# Editing an antibody Fv against a gammaproteobacterial toxin

The target is a toxin from Gammaproteobacteria: MNRRYQLRQHAKDDLEQIWLYSAKQWGKAQANRYLSQLFHCLNQLADDPGLGTNREDLRPGYYSFSILQHRVFYLPNDTGIDVIAIIHQRMDVKSTNI

The starting Fv, with its heavy (H:) and light (L:) chains each numbered sequentially: VH: EVQLVQSGAEVKKPGASVKVSCKASGYTFTSYIMHWVRQAPGQGLEWIGGIALQYGVTFYRRKFQGRVTMTADTSTSTVYMELSSLRSEDTAVYYCARTDFRSRKRIYWGQGTLVTVSS VL: DVQVTQSPSSLSASVGDRVTITCRSSESNPWLLLLLQISWYLHKPGKAPQLLIYEDSNRASGVPDRFSGSGSGTDFTLTISSLQPEDFATYYCQQNILHPWTFGQGTKVEIK

Every structure and binding outcome here comes from prediction, and none has been measured.

## The heavy-chain CDR3 loop

The first trial makes the edit H:S103G, at a serine with no steady contact with the target. Is this variant predicted to be a stronger binder?

Yes, stronger, and it becomes the incumbent, the design on which further edits are made. Glycine makes no steady contact either. Elsewhere, the backbone of L:Leu36 gains a hydrogen bond to target Lys12, while H:Arg102 lets go of target His10 and H:Val57 of target Leu20. Glycine's flexibility may let the loop settle differently, so the benefit is probably indirect.

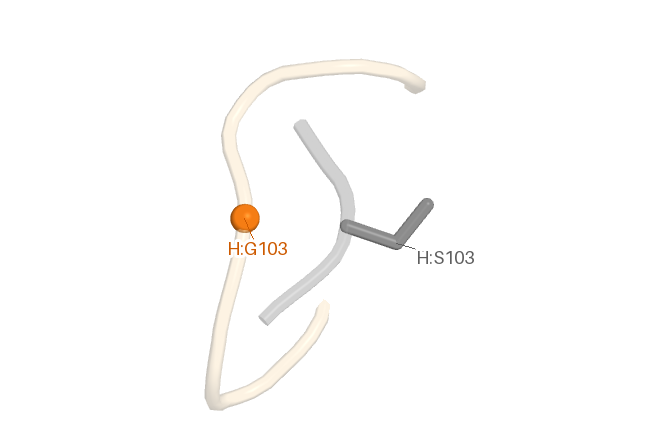
H:S103G is shown with the old side chain gray and the new residue orange; target residues, blue in these close-ups, are too distant to appear here. Dashes in these pictures mark polar contacts in a single prediction; the text goes by what most predictions agree on, which may be fewer bonds.

H:Arg102 lies against target Asp13 and Gln17 and forms a salt bridge with Asp14. Does H:R102K damage binding?

It does; predicted binding suffers, and arginine stays. Lysine only grazes target His10 and Asp13, the salt bridge disappears, and L:Leu36 loses its backbone bond. Positive charge alone seems insufficient without arginine's reach and broad guanidinium group.

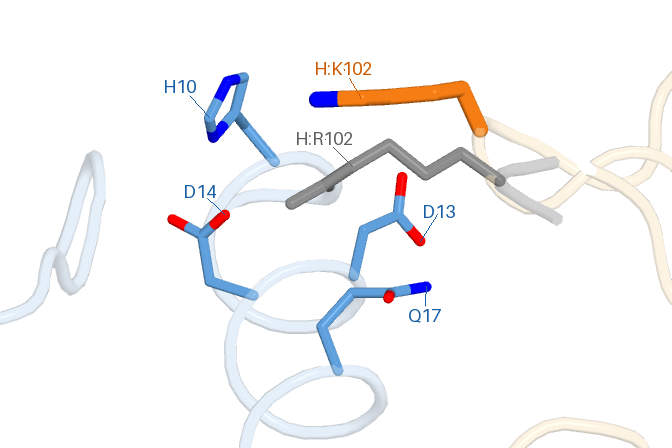
H:R102K is shown with target His10, Asp13, Asp14 and Gln17.

## The target's Glu16 helix and its surroundings

H:Phe101 rests on target Gln17 and Leu20, and L:Leu34 on target Tyr5. L:His99 hydrogen-bonds to target Glu16 and leans on Trp19. With H:F101L, L:L34S and L:H99F together, which way does binding move, if at all?

Sharply downward in the prediction, so the incumbent stands. The variant cannot be placed reliably on the target. Losing the histidine's hydrogen bond is a plausible cause, but this trial cannot separate the edits.

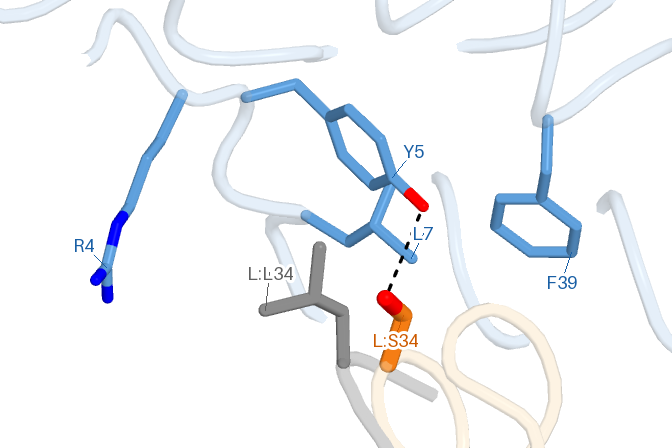
L:L34S is shown with target Arg4, Tyr5, Leu7 and Phe39.

H:Thr99 has no steady target contact, L:Leu34 touches target Tyr5, and L:Ile97 sits against target Lys12 and Glu16. Does combining H:T99S, L:L34E and L:I97V weaken binding?

Yes, predicted binding is far weaker, and the edits are dropped. No dependable complex emerges. A new charge near a nonpolar surface or a shorter side chain at L:97 could each be responsible.

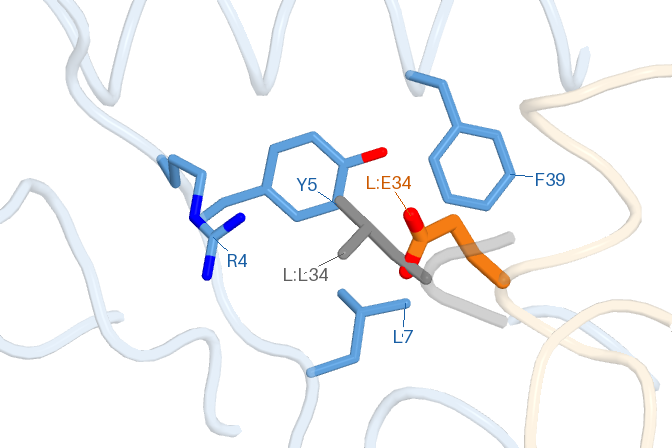
L:L34E is shown with target Arg4, Tyr5, Leu7 and Phe39.

Say H:F59L, H:R104E and L:I97M go in together. H:Phe59, in CDR2, brushes target Leu20 and Lys28, H:Arg104 forms a salt bridge with target Glu16, and L:Ile97 contacts target Lys12 and Glu16. Gain, loss, or no real change?

A large predicted loss, and nothing is kept. The bound arrangement is too uncertain to read. Glutamate at H:104 would face another acid, making repulsion a reasonable suspect, although the other edits may contribute.

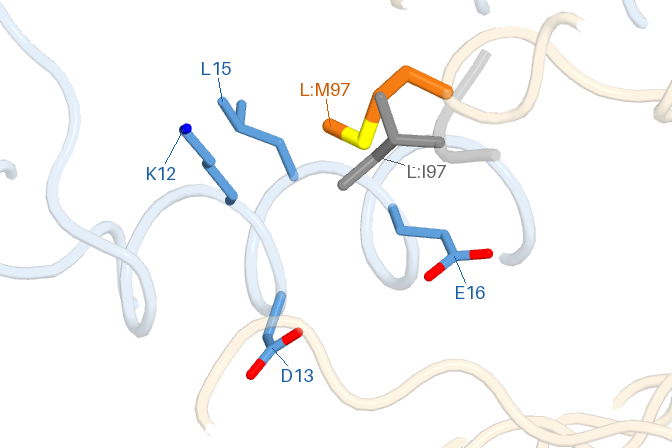
L:I97M is shown with target Lys12, Asp13, Leu15 and Glu16.

H:F59W alone enlarges the ring that skims target Leu20 and Lys28. Is this variant likely to gain or lose affinity?

It is predicted to lose a great deal, so phenylalanine remains. No trustworthy placement is found. The indole may be too bulky for the space, since light contact need not mean spare room.

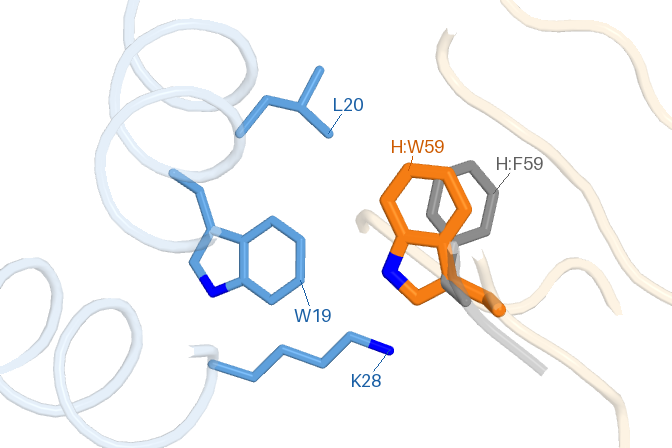
H:F59W is shown with target Trp19, Leu20 and Lys28.

L:Leu36, in CDR1, hydrogen-bonds to target Lys12 through its backbone. Is the L:L36Q variant a stronger binder?

No, it is modelled as weaker and is set aside. Glutamine has no steady target contact. H:Tyr55 gains a hydrogen bond to target Gln17 but leaves Lys24, H:Arg102 loses its salt bridge, and L:Trp31 parts from target Asn43. The leucine side chain probably helps hold the loop in shape, which would explain how replacing it disturbs a backbone bond.

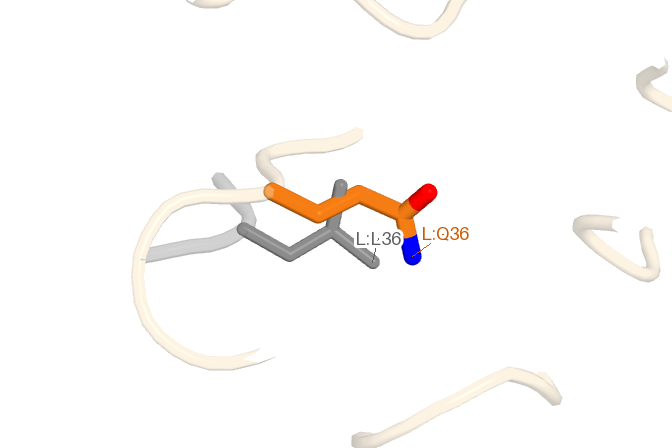
L:L36Q is shown with no target residue near enough to draw.

L:His99, in CDR3, touches target Glu16 and Trp19 and hydrogen-bonds to the glutamate. Does L:H99F by itself damage binding?

It does; computed binding suffers badly, and histidine is retained. No convincing complex forms in the model. Phenylalanine offers a ring but no hydrogen-bonding group, so it likely leaves target Glu16 short of a partner. This edit could be enough to account for the third trial's result.

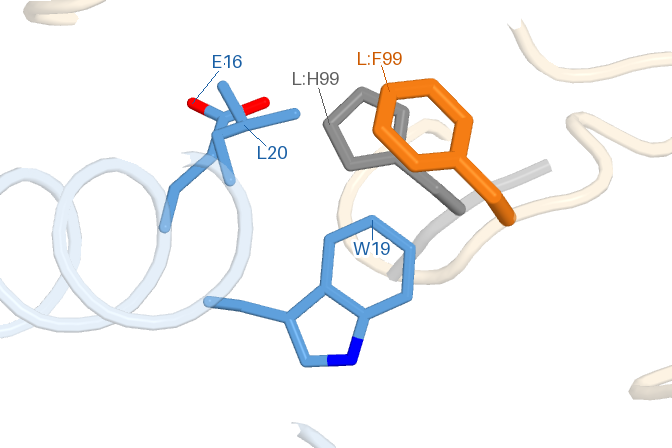
L:H99F is shown with target Glu16, Trp19 and Leu20.

Now H:R106N and L:Q37S accompany L:H99F. H:Arg106 has no steady contact, L:Gln37 hydrogen-bonds to target Gln9, and L:His99 engages target Glu16 and Trp19. In which direction, if any, does binding change?

Downward: predicted binding deteriorates greatly, and the incumbent holds. Again the binder finds no reliable position. The added edits do not rescue L:H99F, and their own effects cannot be read.

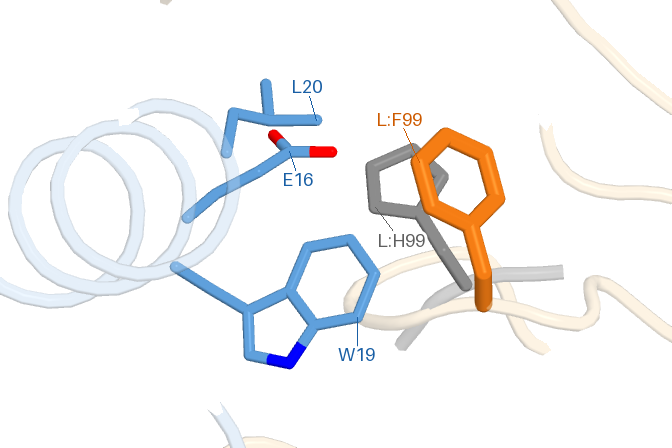
L:H99F, as part of this combination, is shown with target Glu16, Trp19 and Leu20.

## Light-chain CDR1 near target Tyr5 and Phe39

L:Leu34 lies against target Tyr5. Does L:L34Y weaken binding?

Yes, in the prediction it does, and the edit is discarded. Tyrosine keeps that contact and reaches target Arg3, but L:Leu36 loses its bond to target Lys12 and L:Ile97 its contact with target Glu16. The larger ring may nudge the light chain away from the helix.

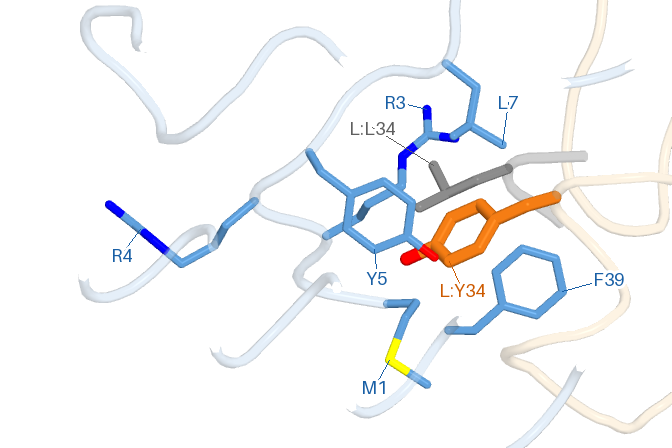
L:L34Y is shown with target residues including Arg3, Tyr5, Leu7 and Phe39.

Say L:L35Y replaces the neighbouring leucine, which nestles among target Leu7, Lys12, Leu15 and Phe39. Gain, loss, or no real change?

A predicted gain, giving a new incumbent. Tyrosine preserves those contacts and adds a hydrogen bond to the backbone of target Glu16. H:Arg102 now bonds to the backbone of target His10, and the H:Gly103 backbone to target Asp13, though H:Tyr55 leaves target Lys24. The ring seems to suit this largely nonpolar patch while its hydroxyl reaches a polar partner.

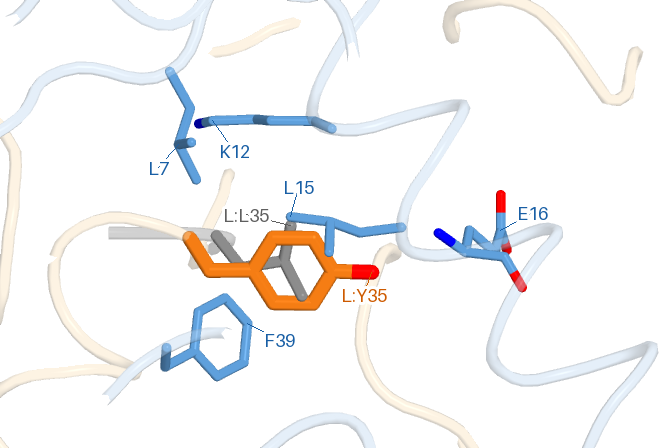
L:L35Y is shown with target Leu7, Lys12, Leu15, Glu16 and Phe39.

L:Y35L takes that tyrosine back out of the patch, alongside L:L34E at the leucine touching target Tyr5 and H:T99S at a threonine without steady contact. Is this variant likely to gain or lose affinity?

It is expected to lose heavily, so the incumbent is unchanged. L:Glu34 meets target Tyr5 and Phe39 and forms a salt bridge with Arg3. However, L:Leu35 lacks the tyrosine's links to target Leu7 and Glu16, the newly gained heavy-chain hydrogen bonds vanish, and L:Trp31 loses a backbone bond to target Tyr5. The new salt bridge apparently cannot offset these losses. H:T99S and L:L34E also fare poorly in the fourth trial, but neither is tested alone.

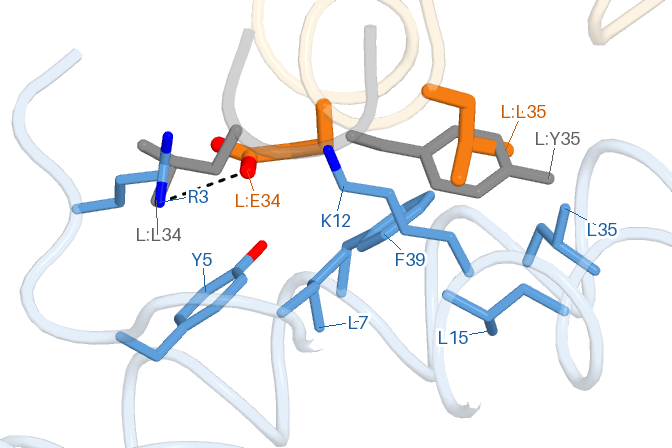
L:Y35L and L:L34E are shown with target residues including Arg3, Tyr5, Lys12, Leu15 and Phe39.

In the incumbent, H:Phe101 only skims target Glu16 and Gln17, H:Ile107 has no steady contact, and L:Leu34 touches target Tyr5. Is a variant with H:F101L, H:I107V and L:L34S a stronger binder?

Yes, it is predicted to be stronger, and all three edits carry forward. H:Leu101 lightly touches target Glu16, Gln17 and Leu20, while H:Val107 has no steady partner. The L:Ser34 backbone hydrogen-bonds to target Lys12, which also gains a salt bridge with L:Asp56. Better engagement of that lysine may explain the gain, though no single edit can be credited. H:F101L and L:L34S are evidently acceptable on this background, adding to the suspicion that L:H99F spoils the third trial.

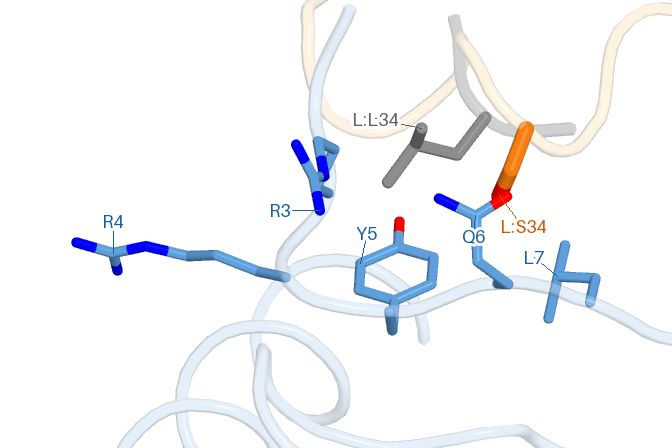
L:L34S is shown with target Arg3, Arg4, Tyr5, Gln6 and Leu7.

## Heavy-chain CDR2 and light-chain CDR1

H:Val57 sits against target Leu20, Ala23 and Lys24. Does H:V57D damage binding?

It does; predicted binding suffers severely, and valine stays. The variant has no well-defined position on the target. Despite the nearby lysine, this surface is mostly hydrocarbon, and burying a carboxylate against it is probably costly.

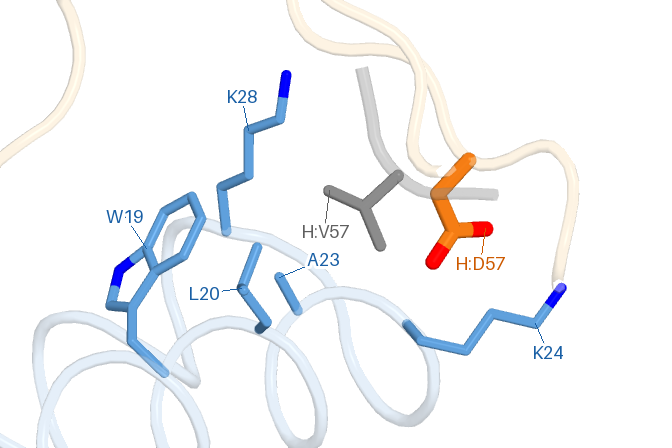
H:V57D, laid onto the incumbent's pose, is shown with target Trp19, Leu20, Ala23, Lys24 and Lys28.

H:Gln54 has no steady contact, and L:Leu32 touches target Phe39. L:Tyr35 lies among target Leu7, Lys12, Leu15 and Phe39 and bonds to the Glu16 backbone. With H:Q54K, L:L32R and L:Y35L, which way does binding move, if at all?

Upward: predicted binding improves, and this variant becomes the incumbent. Neither H:Lys54 nor L:Arg32 contacts the target steadily, and L:Leu35 retains target Lys12, Leu15 and Phe39. L:Ser34 gains a hydrogen bond to target Tyr5. L:Trp31 gives up target Tyr5 and His40 for target Leu35 and Ser36, and H:Ala52 leaves target Leu20. The light-chain loop may be seated better, but the contacts do not clearly explain the gain or show that restoring leucine helps by itself.

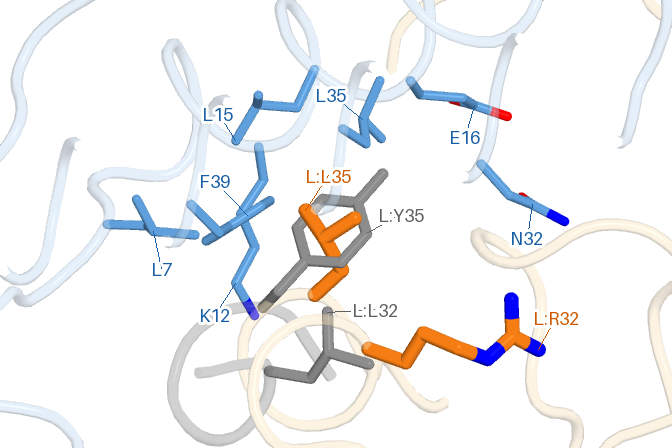
L:Y35L and L:L32R are shown with target Leu7, Lys12, Leu15, Glu16, Asn32, Leu35 and Phe39.

## The whole interface

This last incumbent is the best design overall and is predicted to bind far better than the start. It carries H:Q54K, H:F101L, H:S103G, H:I107V, L:L32R and L:L34S.

Its sequence is: VH: EVQLVQSGAEVKKPGASVKVSCKASGYTFTSYIMHWVRQAPGQGLEWIGGIALKYGVTFYRRKFQGRVTMTADTSTSTVYMELSSLRSEDTAVYYCARTDLRGRKRVYWGQGTLVTVSS VL: DVQVTQSPSSLSASVGDRVTITCRSSESNPWRLSLLQISWYLHKPGKAPQLLIYEDSNRASGVPDRFSGSGSGTDFTLTISSLQPEDFATYYCQQNILHPWTFGQGTKVEIK

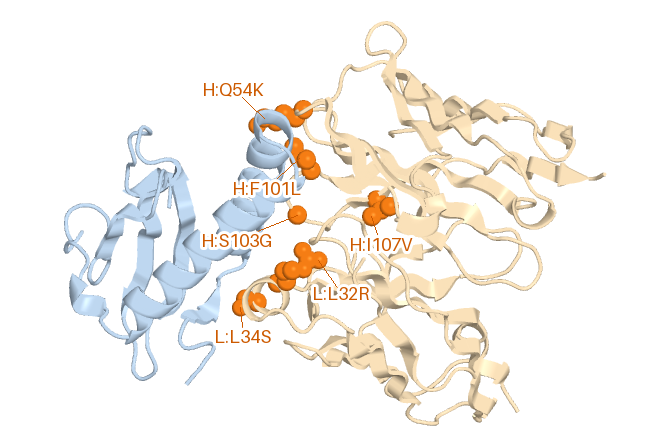
The final complex is shown with the target pale blue, the binder pale orange and the side chains that differ from the start as orange spheres.

The predictions favor polar partners along the target's helix: arginine at H:102 for target Asp14, and histidine at L:99 for target Glu16 and Trp19, both supported by single edits. H:Arg104 and L:Ile97 also meet target Glu16, and L:Gln37 bonds to target Gln9, although these positions are edited only in combinations.

They also favor nonpolar cover on two patches. Leucine or tyrosine at L:35 lies against target Leu15 and Phe39, with L:Trp31 alongside, and tyrosine does better in the only direct comparison. Around target Leu20, the preferred design keeps H:Tyr55, H:Val57 and H:Phe59. Glycine at H:103 and leucine at L:36 probably help through loop shape, and serine at L:34 works as part of a combination.

The predictions argue against lysine at H:102, phenylalanine at L:99, aspartate at H:57, glutamine at L:36, and the extra bulk of tryptophan at H:59 or tyrosine at L:34. Glutamate at H:104 or L:34 also looks unfavorable, with less certainty because neither is tried alone.